# Design review: a minibinder against a TonB C-terminal domain

The binder covered a β-strand near the end of its target, a TonB C-terminal domain-containing protein from Betaproteobacteria, along with neighbouring loops and hydrophobic side chains. All structures and binding effects described here came from computation, not measurement.

Target sequence: MQSKLRNLTARVGLATALGLSLHLVSLPVAAQSAPKVVKKTPLDFPAEAIRNGIDKGVVRAKLTIDGEGAVTDVTVVDVQPPQARVLRKTVVEGLRPWKFEAGKAGSFEMQVVMSNE

Starting binder, 69 residues: MAYSLSEIESLFDGEIIGIEKDKDGNIYIDLKKDESDGKYYPFFYLRPDKNDPDKYHLVLEVKRKKKSQ

A model of the two together, with the target as the first chain:
Amino acid sequence: MQSKLRNLTARVGLATALGLSLHLVSLPVAAQSAPKVVKKTPLDFPAEAIRNGIDKGVVRAKLTIDGEGAVTDVTVVDVQPPQARVLRKTVVEGLRPWKFEAGKAGSFEMQVVMSNE
Amino acid sequence: MAYSLSEIESLFDGEIIGIEKDKDGNIYIDLKKDESDGKYYPFFYLRPDKNDPDKYHLVLEVKRKKKSQ
């Protein structure tokens, strides 16, 4: 009775195909999407920036959202021009009261363009 | 970081009242619930990536609100 050896050979071929599928699935997990905004609050252009002659700046920020949709961290990744670093605190503190949809904990980046006009 | 439209689509989930594209290709999506109560109005728009035509940068713009309405 040698039929059991033939079944073993067929199962080996099936396992090889599944291995390739698992590799492809891992790629989509690297993508990060921005969750739905539930509450936005205003960001005020800081008076310190105006005193220093800064009337516009771009702050690239990374936001971290918990499972309740609260902003738990705001990290400044870059500031352009470098002289606009005074805007960093306004962005970090201004985004903390924001709320996002619950159940989608994670991080995402955005460019925050601030202008006093 | 540049995103595909599907990666940022949820930011615009709501009642859309307007979609505008400017001469530089930036896409502005106005939502009914985006009315601001402060001096400065925060809004999102998408700036096309210079290298990948299927990707956009998520921009949050904060501008002084005009009182001309």
């Amino acid at each position: 009775m040698q039929s059991k050896l033939r079944n073993l050979t067929a199962r080996v071929g099936l396992a090889t195909a599944l291995g390739l599928s698992l590799h492809l699935v891992s790629l989509p997990v690297a993508a990060q999407s921005a969750p739905k905004v539930v509450k936005k609050t205003p960001l005020d252009f800081p008076a310190e920036a105006i005193r220093n002659g800064i009337d516009k700046g771009v702050v690239r920020a990374k936001l971290t959202i918990d499972g309740e949709g609260a902003v738990t961290d705001v990290t400044v990744v870059d500031v352009q021009p470098p002289q606009a670093r005074v805007l960093r605190k306004t962005v970090v503190e201004g985004l903390r009261p924001w709320k996002f949809e619950a159940g989608k904990a994670g991080s995402f980046e955005m460019q925050v363009v601030m202008s006093n006009e | 970081m540049a995103y595909s439209l599907s990666e940022i689509e949820s930011l615009f989930d709501g009642e859309i009242i307007g979609i505008e594209k400017d001469k530089d290709g930036n896409i502005y999506i106005d939502l009914k619930k985006d009315e601001s109560d402060g001096k400065y109005y925060p809004f999102f728009y998408l700036r096309p990536d210079k290298n990948d035509p299927d990707k956009y940068h998520l921009v949050l713009e904060v501008k002084r609100k005009k009182k001309s309405q």

The binder's fourth strand paired with the target strand through backbone hydrogen bonds from Leu58, Leu60 and Val62 to target Gln111, Val113 and Ser115. Together, those binder side chains covered target Leu43, Trp98, Met110 and Met114. The binder's first helix lay beside target Ala34.

## Mutant 1

The predicted outcome of Tyr3Asn, Asp37Asn and Phe44Trp for engagement of the target was a large loss. Tyr3 had hydrogen-bonded to the backbone of target Glu109, and Phe44, on the third strand, had rested against target Trp98 and Met110. Loop residue Asp37 had no steady contact. No reliable complex emerged, so poor reach from Asn3 or crowding by Trp44 remained conjecture.

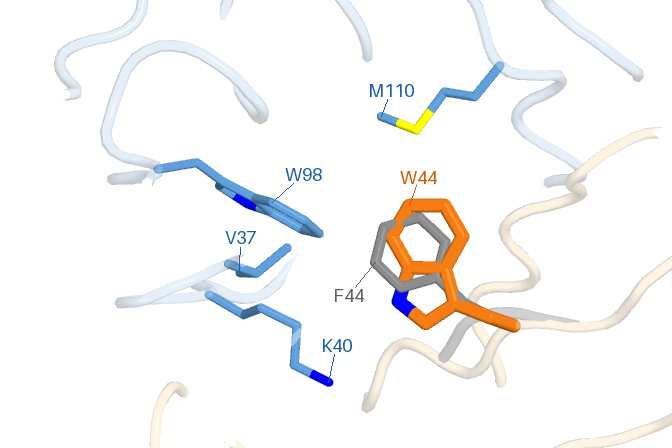
Phe44Trp near target Val37, Lys40, Trp98 and Met110, with the old side chain gray, the new one orange and target residues blue. These views use one predicted model apiece and draw its polar contacts as dashes; the description keeps to bonds found in a majority of the models.

## Mutant 2

The outcome of Tyr3Trp and Leu58Glu was a large loss of predicted binding. Leu58 had lain against target Met110 within the strand pairing. The mutant could not be placed with confidence, possibly because a carboxylate is costly to bury beside methionine, although the larger ring in the N-terminal loop may also have mattered.

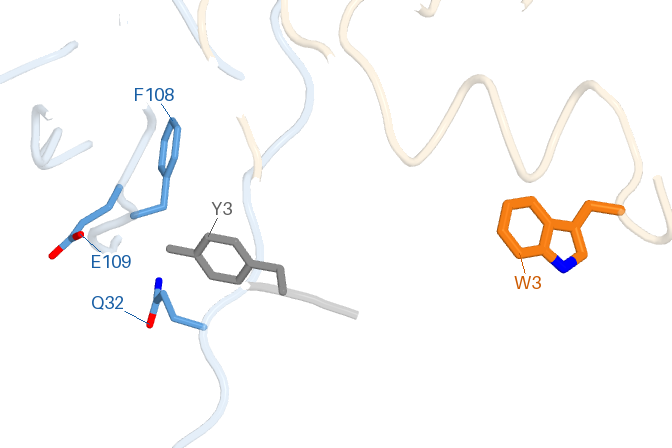
Tyr3Trp beside target Gln32, Phe108 and Glu109.

## Mutant 3

With Tyr3Trp, Arg47Leu and Val62Arg, the binder was predicted to be a far looser partner, with no dependable binding position. Leucine could not reproduce the hydrogen bond from third-strand Arg47 to target Gln111. Arg62 brought a long, charged side chain where valine had met target Leu43 and Met114. Either change, or Trp3, could have contributed.

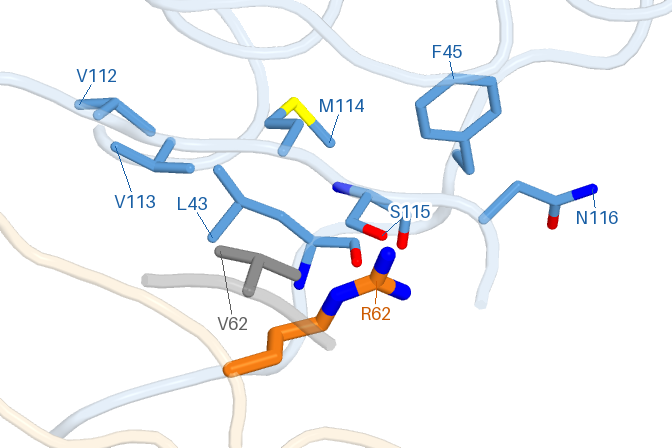
Val62Arg with target Leu43, Phe45 and Val112 through Asn116.

## Mutant 4

The binder was changed by Leu58Ser, Val62Phe and Lys63His, all on the fourth strand. Severe impairment of modelled binding followed, leaving no trustworthy complex. Serine may have been too small and polar to cover target Met110, and phenylalanine too bulky beside target Leu43 and Met114. Lys63 had only grazed target Ser115.

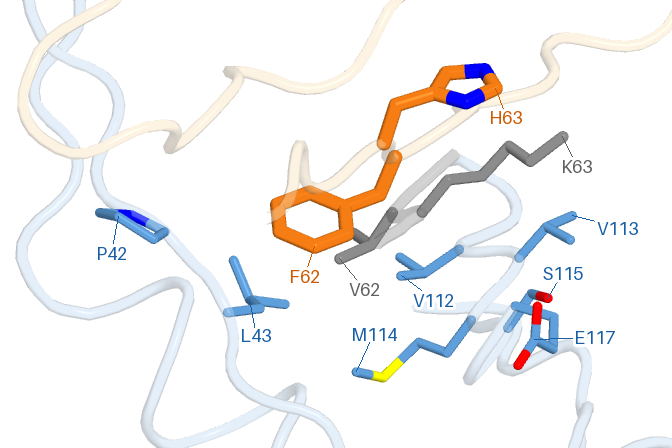
Val62Phe and Lys63His near target Leu43, Met114 and Ser115.

## Mutant 5

The binder bearing Phe44Leu and Arg64Leu was predicted to stick far worse than the starting design, and its placement became uncertain. Leu44 removed an aromatic ring from beside target Trp98 and Met110, plausibly loosening the packing. Arg64, on the fourth strand, had only brushed target Ser115, Asn116 and Glu117, but its share in the loss could not be separated.

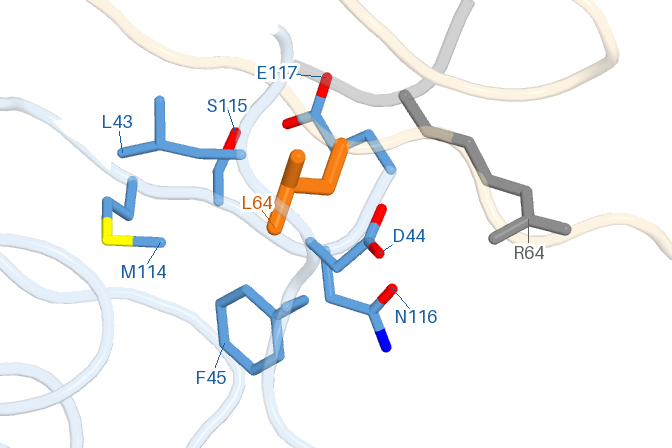
Arg64Leu near target Phe45, Ser115, Asn116 and Glu117.

## Mutant 6

For Glu7Lys and Val59Ala, the computed outcome for engagement was a large loss. The first reversed a helix charge in marginal contact with target Ala31 and Ala34, and the second trimmed a strand side chain that had leaned on target Val113. No credible complex formed, and these modest contacts did not readily explain so large an effect.

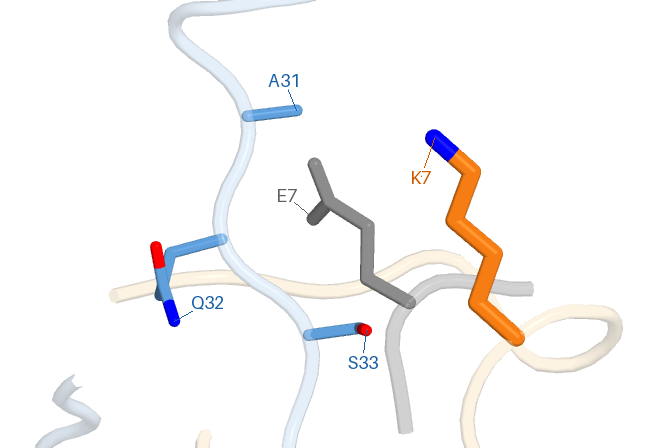
Glu7Lys beside target Ala31, Gln32 and Ser33.

## Mutant 7

The outcome of Ser10Gly, Leu58Phe and Leu60Phe was a steep fall in expected binding, with no reliable bound arrangement. Glycine, which tends to destabilize helices, removed the hydroxyl that had bonded to the backbone of target Ala34. Both leucines had touched target Met110, and Leu60 also target Trp98, so larger, rigid rings may have disturbed the strand pairing.

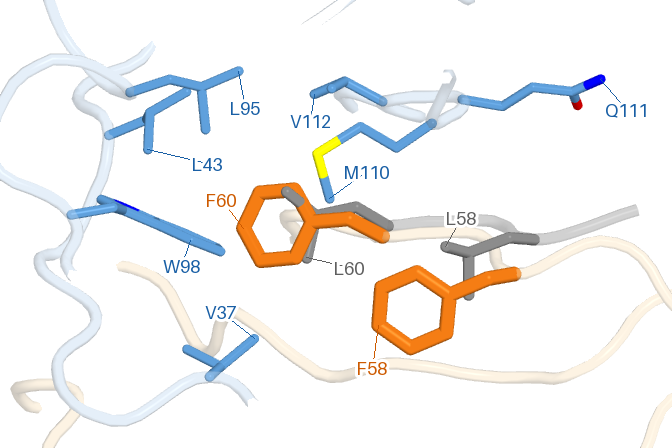
Leu58Phe and Leu60Phe among target Val37, Leu43, Trp98 and Met110.

## Mutant 8

With Lys33Asp and Arg64Pro, the binder became a tighter predicted partner. Its loop position 33 had no steady target contact before or after. Pro64 settled against target Asn116 and Glu117, which arginine had only skimmed. Proline's restricted backbone may have steadied the strand's end, though neither substitution was tested alone. Both were carried forward.

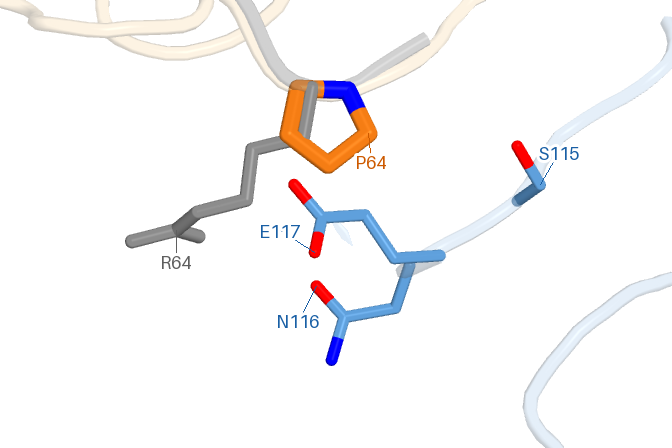
Arg64Pro beside target Ser115, Asn116 and Glu117.

## Mutant 9

Ser6Phe and Pro64Leu were introduced, and impairment of predicted binding followed. Helix position 6 made no lasting target contact with either side chain. Leu64 only glanced off target Ser115, Asn116 and Glu117, suggesting that hydrophobicity alone could not replace proline's packing. Mutant 8 remained the best design so far.

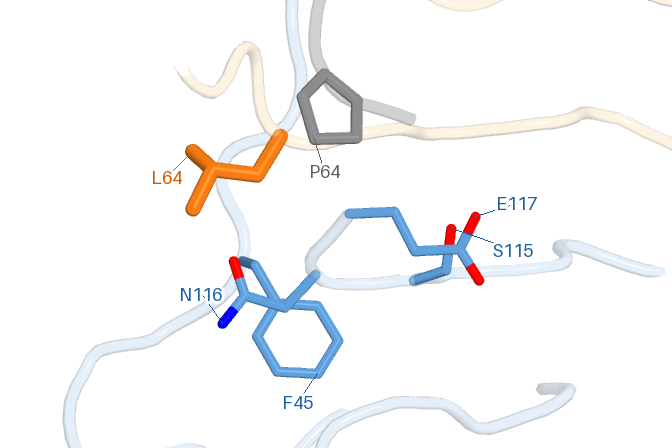
Pro64Leu with target Phe45, Ser115, Asn116 and Glu117.

## Mutant 10

The binder bearing Ser10Gln, Asp37Thr and Pro42Asn was predicted to stick better than the best design so far. In the helix, Gln10 hydrogen-bonded to target Ser33, replacing serine's contacts with target Pro35 and Lys104. Loop residue Thr37 lay against target Pro42, Leu43 and Asp44 and hydrogen-bonded to the last, whose charge may have repelled the former aspartate. On the third strand, Asn42 exchanged proline's contacts with target Lys40 and Trp98 for packing against target Pro42 and a hydrogen bond to the backbone of target Leu43.

The binder also shifted, gaining a backbone bond between its Leu11 and target Val37 while losing one between its Glu7 and target Ala34. All three substitutions were kept, with credit belonging to the set.

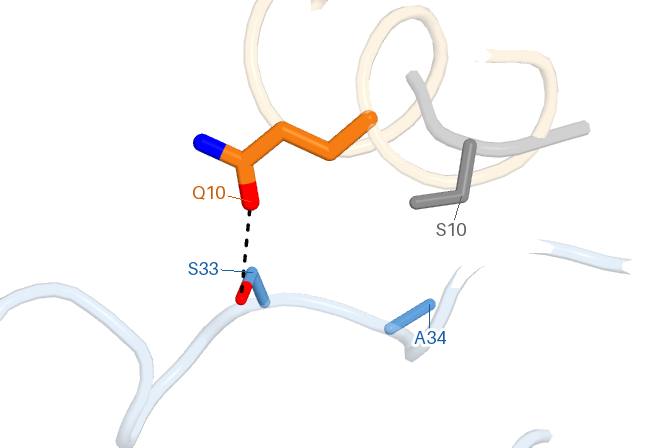
Ser10Gln beside target Ser33 and Ala34.

## Mutant 11

The modelled outcome of Met1Gly and Glu35Phe for engagement was an improvement. Gly1 gave up methionine's packing against target Glu109 but retained the backbone hydrogen bond. The binder shifted again, and loop residue Phe35 spread across target Lys40, Thr41 and Pro42, where glutamate had reached only the proline. The ring probably suited the nonpolar parts of that stretch. Both substitutions were carried forward.

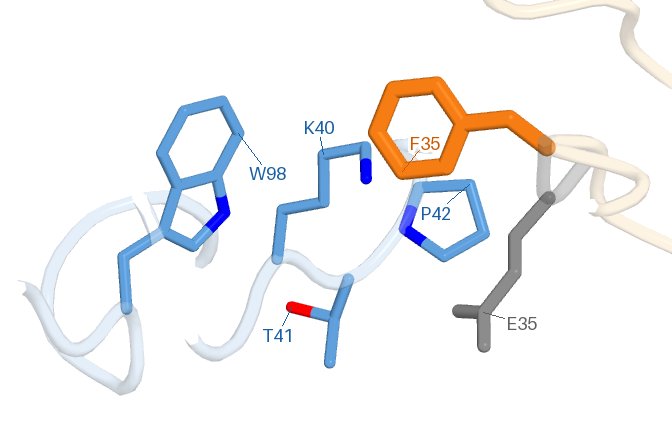
Glu35Phe with target Lys40, Thr41, Pro42 and Trp98.

## Mutant 12

The outcome of Ser36Met, Thr37Trp and Leu58Trp was a large loss of computed binding. In the binder's loop, Met36 lost serine's faint contact with target Pro42, while Trp37 touched only that proline and forfeited the hydrogen bond to target Asp44. Trp58 kept its backbone pairing but left target Phe108 and Met110 for target Val37. The binder moved, and its Tyr3 and Leu11 also lost target Phe108, suggesting that the added bulk did not fit.

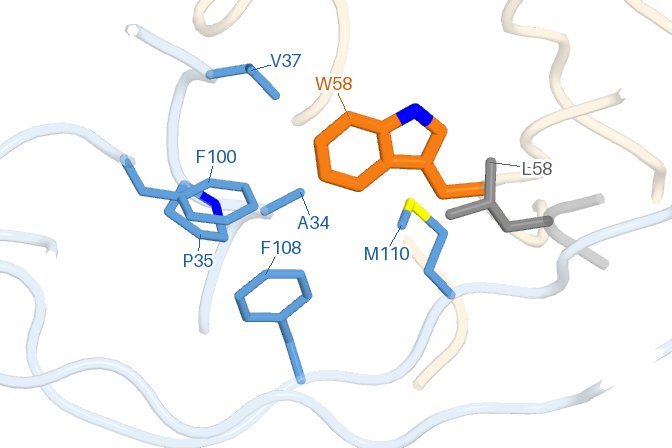
Leu58Trp among target Val37, Phe100, Phe108 and Met110.

## Mutant 13

With Gln10Lys and Pro64Arg, the binder was predicted to be an essentially unchanged partner. Lys10 lost glutamine's hydrogen bonds to target Ser33 and Ala34, whereas Arg64 made a backbone bond with target Ser115 and rested against target Asn116. The effects may have cancelled, or both may have been small. Proline thus appeared dispensable in this setting, but neither substitution was kept.

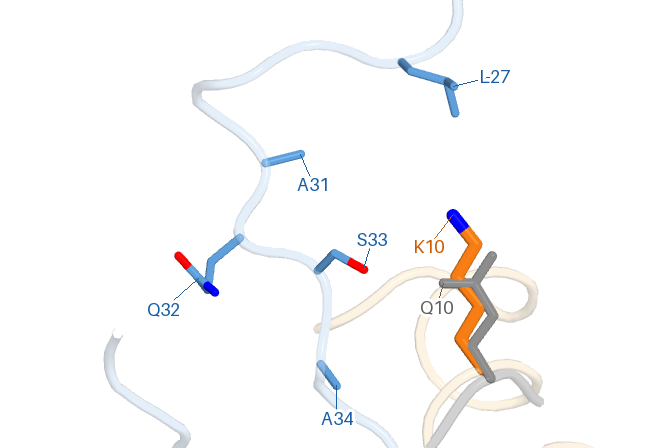
Gln10Lys near target Gln32, Ser33 and Ala34.

## Mutant 14

The fourth strand was changed by Val59Thr and Glu61Met, and predicted binding was impaired. Both positions still met target Val113, while Thr59 added target Gln111 and binder Leu60 added target Val112. The contacts did not explain the decline.

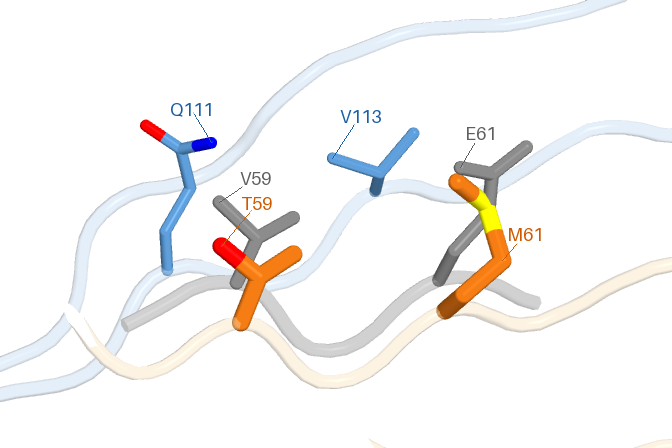
Val59Thr and Glu61Met beside target Gln111 and Val113.

## Mutant 15

The binder bearing Phe12Met and Asp13Leu was expected to stick worse than the best design so far. Helix position 12 moved from target Val37 to target Pro35, and the backbone bond from loop position 13 switched from target Lys36 to target Lys40. Binder Leu11 lost its backbone pairing with target Val37. New packing by binder Phe35 and Phe44 apparently did not compensate for this slippage.

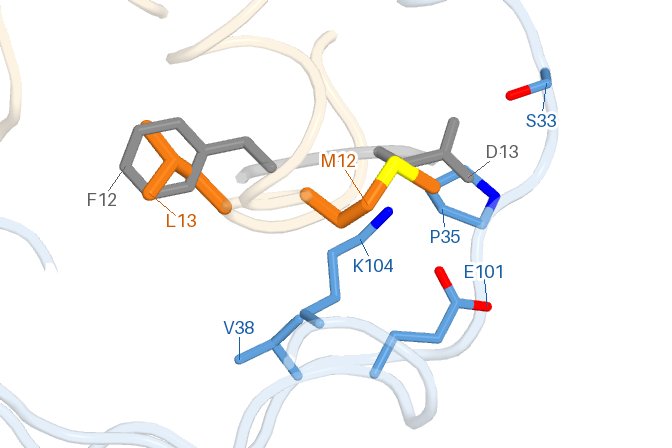
Phe12Met and Asp13Leu with target Ser33, Pro35, Val38, Glu101 and Lys104.

## Mutant 16

The predicted outcome of Gly1Tyr and Pro64Ser for engagement was a loss. At the N-terminus, Tyr1 lay against target Glu109 but lacked glycine's backbone hydrogen bond to it. Ser64 retained target Asn116 but let go of target Glu117. Either lost contact could have mattered.

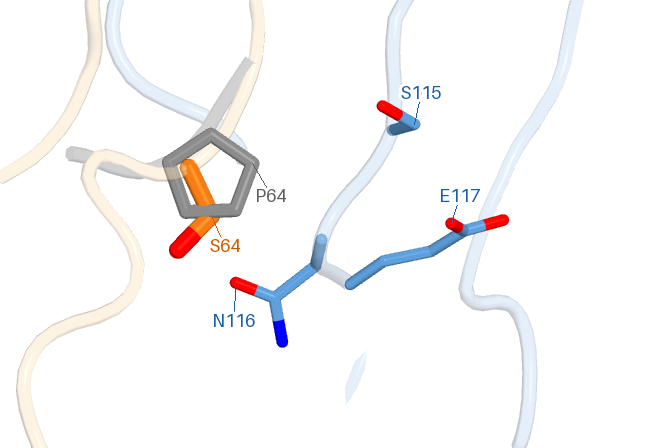
Pro64Ser beside target Ser115, Asn116 and Glu117.

## Mutant 17

The outcome of Phe35Glu, Asn42Tyr and Val62Ile was a large loss of predicted binding, with the binder seated differently. Glu35 held none of phenylalanine's contacts with the target loop. Tyr42 lay against target Lys40 and Trp98 without asparagine's hydrogen bond to target Leu43. Ile62 preserved the strand pairing but lost target Met114. A weakened hold on the loop was a plausible cause, though not an isolated one.

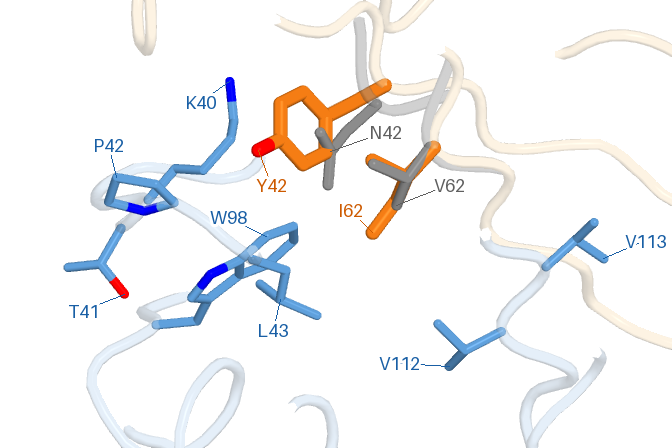
Val62Ile and Asn42Tyr with target Lys40, Pro42, Leu43, Trp98 and Val113.

## The best design and what the target favored

Mutant 11 was the best design overall, with predicted binding far better than the start. It carried Met1Gly, Ser10Gln, Lys33Asp, Glu35Phe, Asp37Thr, Pro42Asn and Arg64Pro.

Final sequence: GAYSLSEIEQLFDGEIIGIEKDKDGNIYIDLKDDFSTGKYYNFFYLRPDKNDPDKYHLVLEVKPKKKSQ

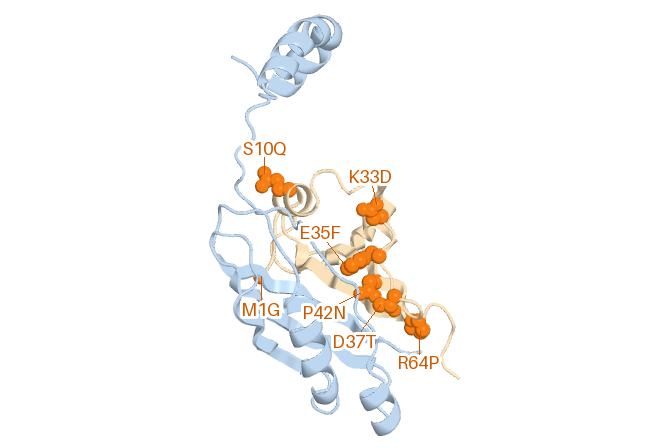
The final complex, with the target pale blue, the binder pale orange and side chains that differ from the start as orange spheres.

The predictions favored a paired strand with moderately sized aliphatic side chains: binder Leu58, Leu60 and Val62 over target Leu43, Trp98, Phe108, Met110 and Met114, with binder Val59 against target Val113. Aromatic binder residues surrounded this core, with Tyr3 on target Phe108, Phe12 on target Val37, Tyr40 on target Phe45 and Phe44 on target Trp98.

Predicted gains came around that core. The target loop from Lys40 to Asp44 was best matched by an aromatic ring at binder position 35 and compact, neutral hydrogen-bonding residues at 37 and 42. Glutamine at binder position 10 reached target Ser33 and Ala34, and proline at 64 suited the target's C-terminus, although lysine and arginine at those respective positions did about as well together.

Because substitutions always came in groups, each preference was an inference. Within that limit, the predictions favored avoiding charge, small polar groups or extra bulk at binder positions 58 and 62, avoiding aromatic rings at 37, 42 and 60, and leaving the phenylalanines at 12 and 44 in place.